# Fitting a minibinder to a cyclophilin-like domain

How can a small helical protein grip a surface that mixes aromatic rings, polar side chains and exposed backbone? Covering the rings sheds water, but every polar group buried with them needs a new partner. That is the problem posed by this site on a cyclophilin-like domain-containing protein from Bacillota.

Target sequence: MKYYINDTLVPVIWEDNASTRSLMEDVSEGDMVISMSRYGGNEQVGSLRKQYRSNDKQMTTHNGDIVLYNSNNLVVFYGSNSWAYTKLGKIDLPEQEVTDLLSNEDVIITIKK

Starting binder, 82 residues: GPYDKLSKKDEKAVKKFIKKVENGEPLDFIDDGVALYKLEELYKDDPEAVIETVGLDTLIAAFSAFPRMPNHKKIVKELKKQ

Computed backbone of the complex, before any changes:
């Protein structure tokens, strides 16, 4: 799966779980476009159009982590949080580049096949 | 204030969600999901300020609206100890 922050393609190391497999199945049928908004200086969050299979577990997130919250919230981090999430993947870029992409405005995430 | 971690736009959206809860309006898991998430994060970050601003009964109602969500059960239990 290709992951875009606005118009920028970023490398992602995807988890292999029921959640990411369900996302990949839907993305094969059409692009997923998510309007995000920032929270707390640490993260971007946006609503997915359906509930995905999830297994939220208490974890501490780090810069670049991509998670599912509550079956339908996509969350991507440029800071840290401790909460129950399902991990989807991690952006494979230096932390400052992730921060520059996510901290300056509310972004649009596009996920493509 | 309790909304300091939100932009003005997002504060308005969360307040609108709180008003839906207060009015007993139908909540939609998908459409209200981001507002609920941000309210949960605000509560986690400053529970006393959020309780004072939003009200205990309204918070319990908001976090009880989706009983299958594991984080809200924990929050509701904590609120009921107040």

Every structure here is a computed model, and every binding outcome is a prediction from such models, not a measurement. Each candidate is made from the working design, the best so far, and compared with it.

## The contacts around target S37, Y39 and W83

Binder K38, in helix 2, hydrogen-bonds to target S37 and rests against Y39. Is K38->N predicted to be worse at binding than the starting design?

Result: Yes, it is predicted to be far worse. No reliable complex emerges, so the new contacts are unknown. Asparagine may be too short both to reach the serine and to cover the ring.

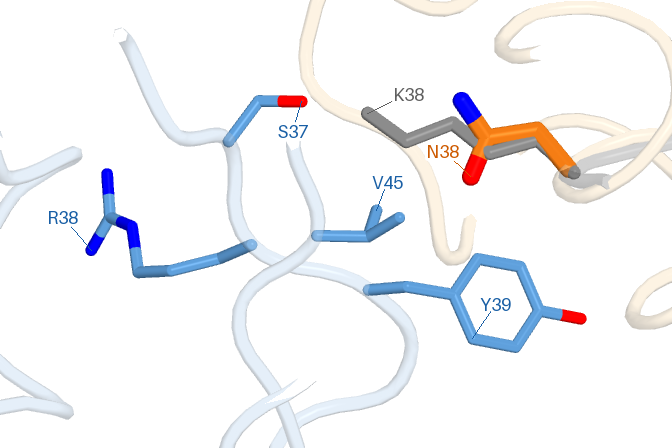
K38->N overlaid on the earlier pose near target S37 and Y39, with the old side chain gray, the new one orange and target residues blue. Dashes in these pictures mark polar contacts in a single prediction; the text follows the consensus of the predictions, so the two can differ.

Binder L6, in a loop near the N-terminus, also lies against target Y39. Could L6->Y boost predicted affinity?

Result: No, predicted binding falls sharply, and the model cannot place the binder with confidence. Aromatic rings can pair well, but a tyrosine may not fit the space that leucine fills.

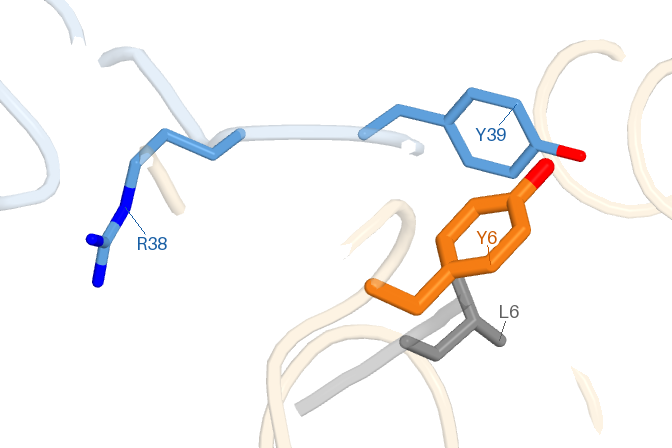
L6->Y overlaid on the earlier pose near target R38 and Y39.

Binder L42, in helix 2, packs against target Y39 and hydrogen-bonds to it through the backbone. Would you estimate that L42->I improves, impairs or maintains predicted binding?

Result: It is predicted to impair binding severely, leaving the binding mode uncertain. The two residues are isomers, so shape is the probable cause: isoleucine branches next to the backbone and may crowd the helix or the tyrosine.

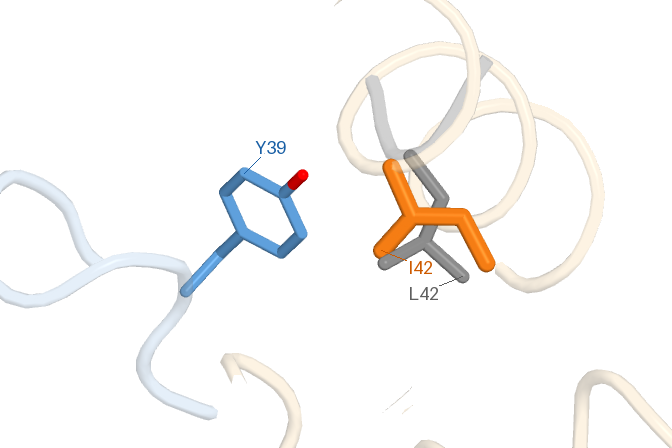
L42->I overlaid on the earlier pose near target Y39.

Binder K44, further along helix 2, lies on target W83 and hydrogen-bonds to N81 and the backbone of S82. Does K44->M make the modelled association less stable?

Result: Yes, it is predicted to be much less stable, with no dependable arrangement of the chains. Methionine keeps a long, flexible side chain but lacks the amino group, which suggests that lysine's hydrogen bonds matter.

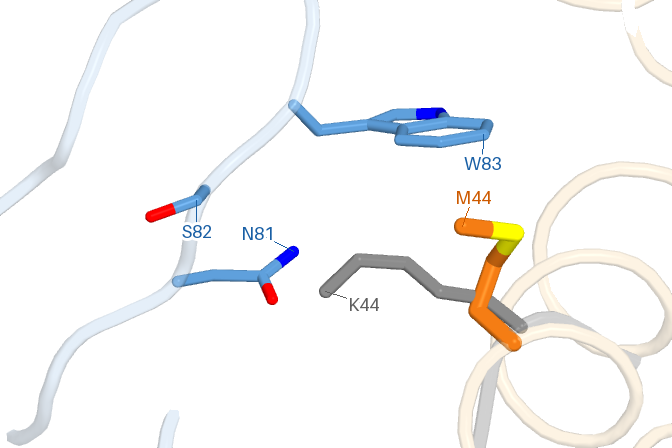
K44->M overlaid on the earlier pose near target N81, S82 and W83.

Binder D10, in helix 1, sits near target D106, another negative charge. Is D10->F expected to be worse at binding than the working design?

Result: Yes, far worse by prediction, and no convincing complex forms in the model. Any relief from repulsion is perhaps outweighed by putting a bulky, nonpolar ring in a polar spot.

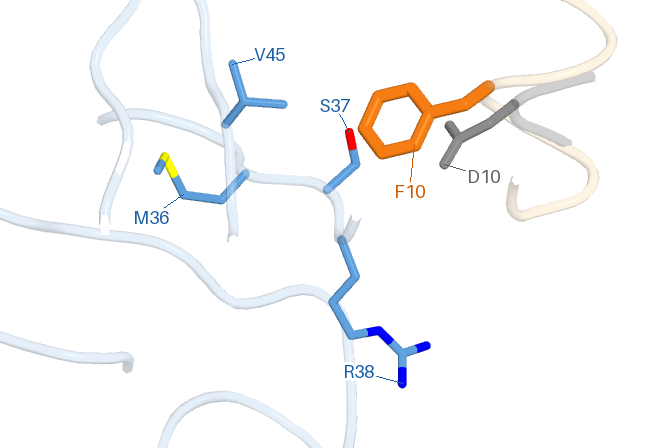
D10->F overlaid on the earlier pose near target S37 and R38.

Return to binder K38, with its hydrogen bond to target S37 and its packing against Y39. Could K38->Y boost computed affinity?

Result: No, computed binding drops steeply, and the binder's placement is unresolved. Both a short amide and a large ring fare badly here, so the position may need lysine's slender reach, its charge, or both.

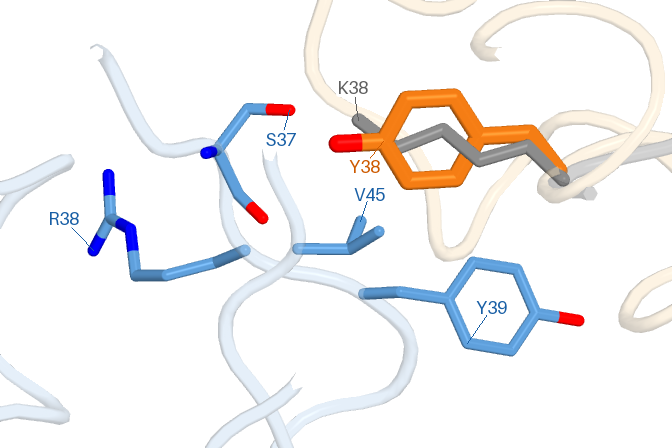
K38->Y overlaid on the earlier pose near target S37, R38 and Y39.

## The turn into helix 5, beside target N70

Binder M69, in the loop before helix 5, leans on target N70. Does M69->G improve, impair or maintain predicted binding?

Result: It is predicted to improve binding greatly, and G69 enters the working design. The glycine backbone hydrogen-bonds to target N70. Binder N71 gains packing and a hydrogen bond at target A84, while binder Y37 reaches V75. Removing the side chain plausibly lets the loop settle closer, to its neighbors' benefit.

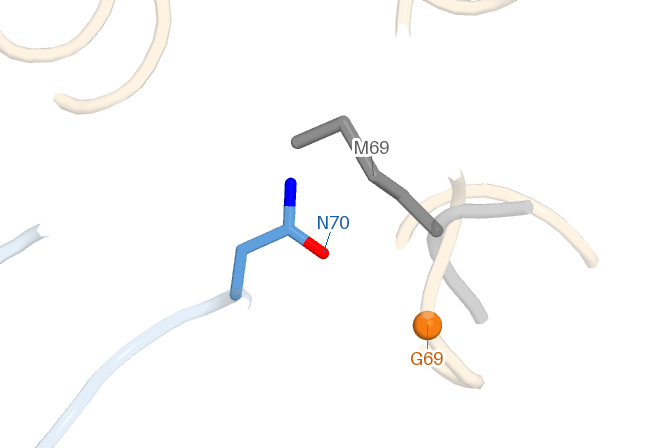
M69->G beside target N70.

Binder P70, at the start of helix 5, touches target D56. Does P70->H make the computed association less stable?

Result: Yes, modelled stability is much lower, and the model offers no trustworthy complex. Proline's compact ring restricts the backbone and often suits the start of a helix; histidine may lose that support while adding bulk.

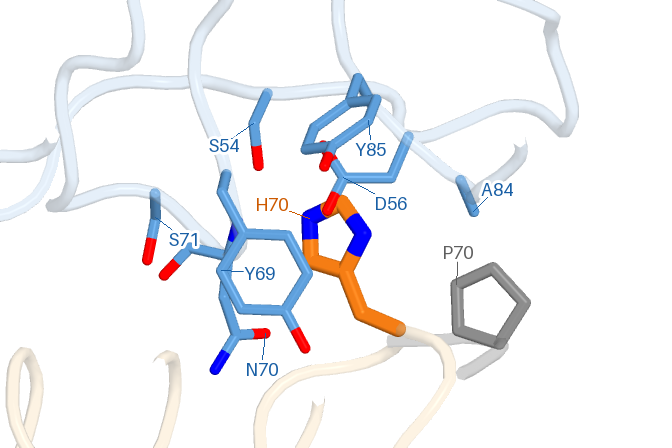
P70->H overlaid on the earlier pose near target D56, N70 and A84.

Binder H72, also in helix 5, hydrogen-bonds to target Y69 and packs against N70. Is H72->S predicted to be worse at binding than the working design?

Result: No, it is predicted to be far better, and S72 joins G69 in the working design. Serine only grazes those target residues, but binder E40 and E41 now pack against target W83, and binder R68 against N70. Some contacts disappear, including binder I75 with target W83 and binder Y37 with Y85. The smaller residue may let the binder seat differently, though the contacts alone do not explain so large a gain.

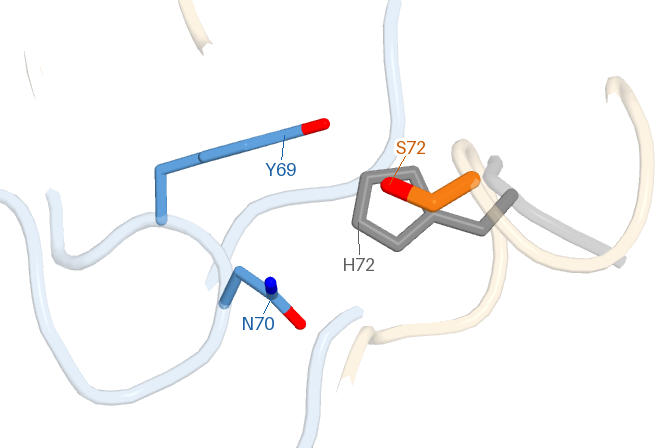
H72->S beside target Y69 and N70.

## The target segment from V45 to Q51

Binder V34, in helix 2, lies across target V45, G46 and S47. Could V34->T boost modelled affinity?

Result: No, it is predicted to reduce binding. Threonine keeps the V45 contact and hydrogen-bonds to target N73 and the S47 backbone, but no longer packs on G46 or S47. Binder K38 also loses its hydrogen bond to the target R38 backbone. The new bonds probably fail to repay the lost nonpolar packing and the cost of stripping water from a hydroxyl.

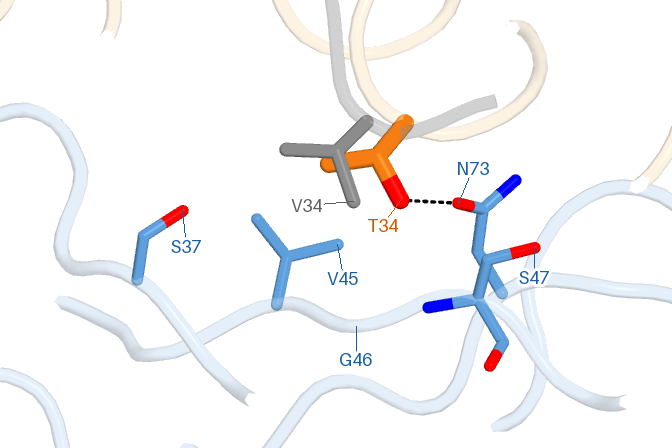
V34->T beside target V45, G46, S47 and N73.

Binder F29, also in helix 2, packs against target R49, K50, Q51 and N72, and its backbone hydrogen-bonds to S47. Does F29->Y improve, impair or maintain computed binding?

Result: It is expected to impair binding. The residue gains a backbone hydrogen bond to target N72 but loses its packing on R49, and binder R68 comes away from target N70. The added hydroxyl finds no evident partner and may nudge the ring out of position.

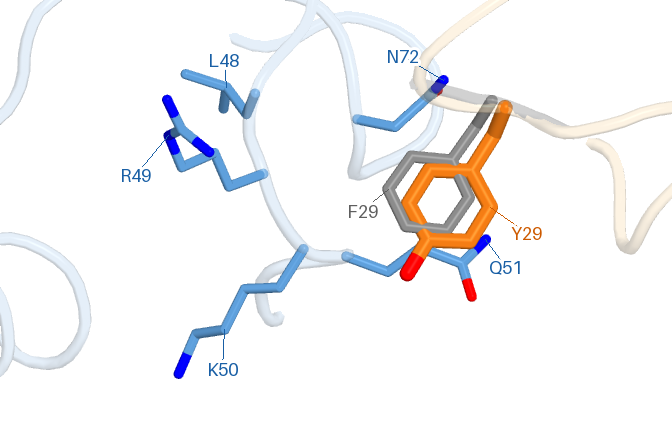
F29->Y beside target R49, K50, Q51 and N72.

## The rim from target N70 to A84

Binder R68, in the loop before helix 5, rests on target N70. Does R68->H make the modelled association less stable?

Result: Yes, it is predicted to be less stable. Histidine hardly reaches N70, although binder S72 gains a hydrogen bond to that residue and binder P67 meets target Q51. Arginine's length may suit this gap better, but the contacts give only a partial explanation.

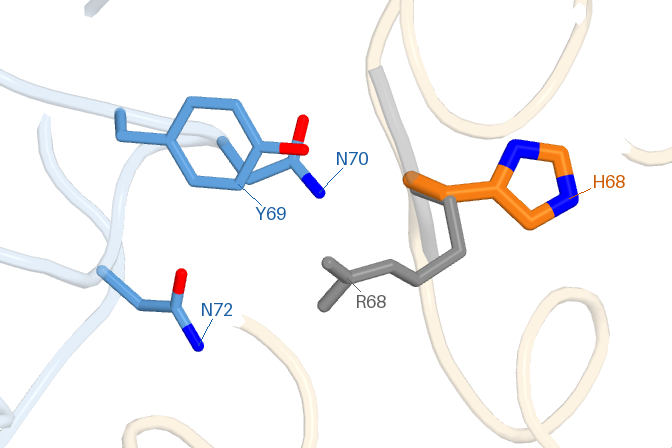
R68->H beside target Y69, N70 and N72.

Binder N71, in helix 5, nestles against target Y69, W83 and A84, hydrogen-bonding to W83 and the A84 backbone. Is N71->L expected to be worse at binding than the working design?

Result: Yes, predicted binding is far worse. Leucine keeps only the packing against W83, and binder R68 loses touch with target N70. Despite the aromatic surroundings, this position appears to need the hydrogen bonding of an amide.

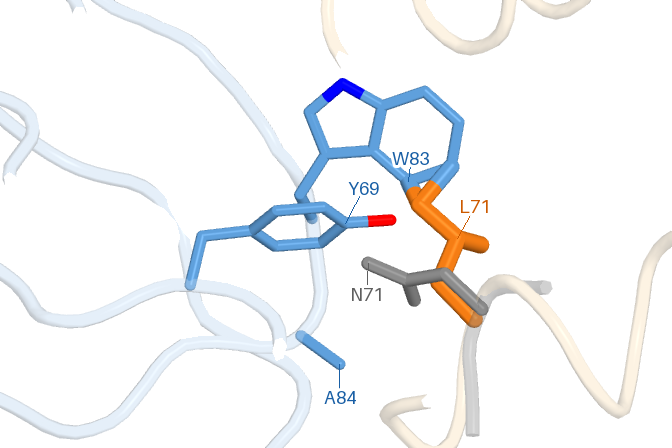
N71->L beside target Y69, W83 and A84.

## The patch around target E43

Binder E41, in helix 2, packs against target Y39 and W83 and hydrogen-bonds to N81, close to the negative charge of target E43. Could E41->R boost predicted affinity?

Result: Yes, it is predicted to boost binding, and R41 is carried forward with G69 and S72. Arginine forms a salt bridge with target E43, packs against Y39, N81 and W83, and makes a backbone hydrogen bond to Y39. Turning repulsion into attraction probably outweighs the costs: binder N71 loses its hydrogen bond to target W83, and binder D10 moves back near D106.

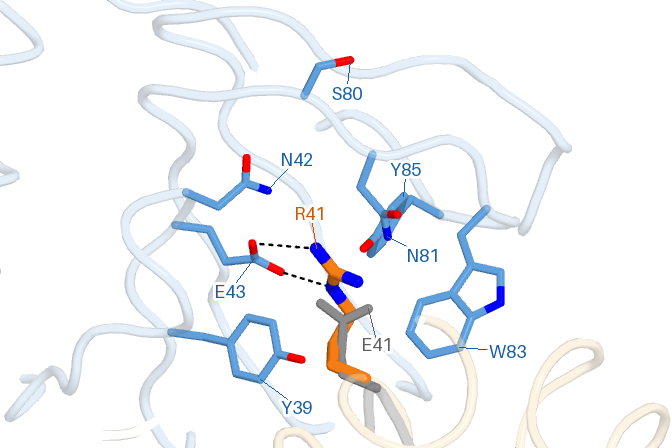
E41->R beside target Y39, E43, N81 and W83.

Binder R41 now pairs with target E43 and lies against Y39, N81 and W83. Does R41->Q improve, impair or maintain modelled binding?

Result: It is predicted to impair binding. Glutamine touches Y39 and hydrogen-bonds to N81, but the salt bridge and its packing on W83 are gone. Since both glutamate and glutamine rank below arginine, removing repulsion seems to be only part of the benefit; positive charge and reach probably contribute too.

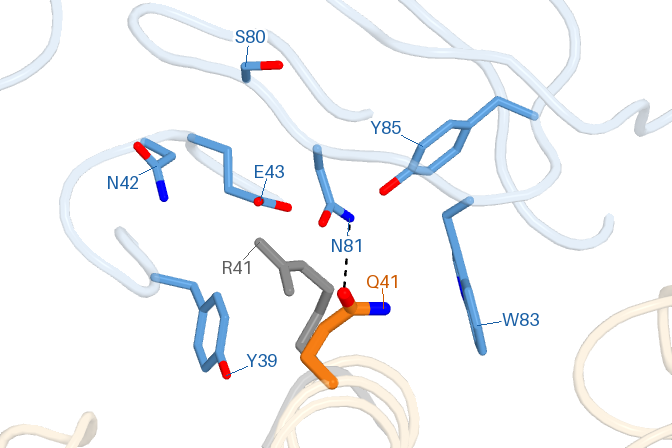
R41->Q beside target Y39, E43, N81 and W83.

## The edge near target Q51 and N70

Binder P67, in the loop before helix 5, only brushes target Q51 and N70. Does P67->S make the computed association less stable?

Result: No, predicted stability is about the same, and the working design keeps proline. Serine packs against target N70 and hydrogen-bonds to its backbone, while binder F29 regains contact with target R49. These gains may be offset by a more flexible loop.

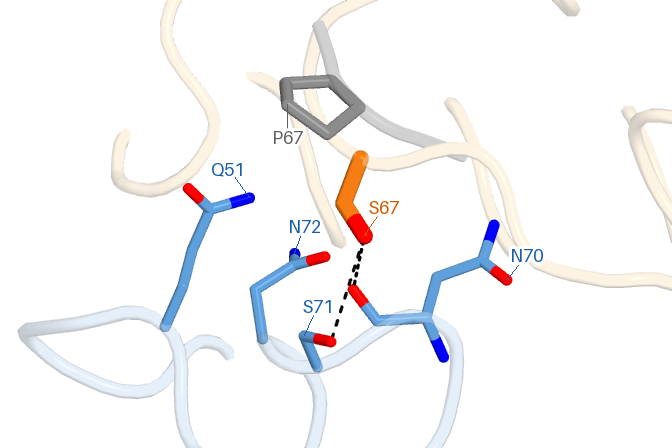
P67->S beside target Q51 and N70.

## What this target wants

The best design carries E41->R + M69->G + H72->S and is predicted to bind far better than the starting design, with a confidently modelled interface.

Final binder: GPYDKLSKKDEKAVKKFIKKVENGEPLDFIDDGVALYKLERLYKDDPEAVIETVGLDTLIAAFSAFPRGPNSKKIVKELKKQ

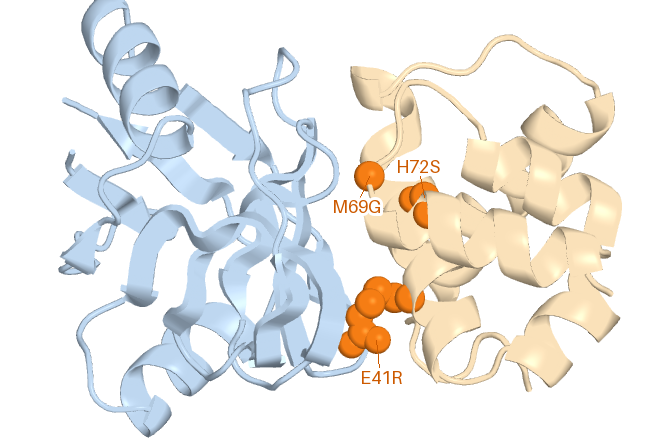
The final complex, with the target pale blue, the binder pale orange and side chains that differ from the start as orange spheres.

Helix 2 carries most of the interface. The predictions favor nonpolar binder residues F29 and V34 along the target segment from V45 to Q51, and leucines at binder positions 6 and 42 against target Y39. They favor long, positive side chains where packing and polar partners lie together: binder K38 at target S37, R41 at E43, and K44 at N81 and S82. Binder Y37 and E40 also contribute packing and hydrogen bonds, but their importance is untested.

Around target N70, the predictions favor small residues at binder positions 69 and 72, with R68 and P70 retained and the amide of N71 facing the target A84 backbone. Binder position 67 accepts proline or serine.

The changes to avoid, by these predictions, are aromatic bulk at binder positions 6, 10, 38 and 70, a shortened side chain at 38, branching next to the backbone at 42, added hydroxyls at 29 and 34, nonpolar replacements at 44 and 71, and a negative charge facing target E43.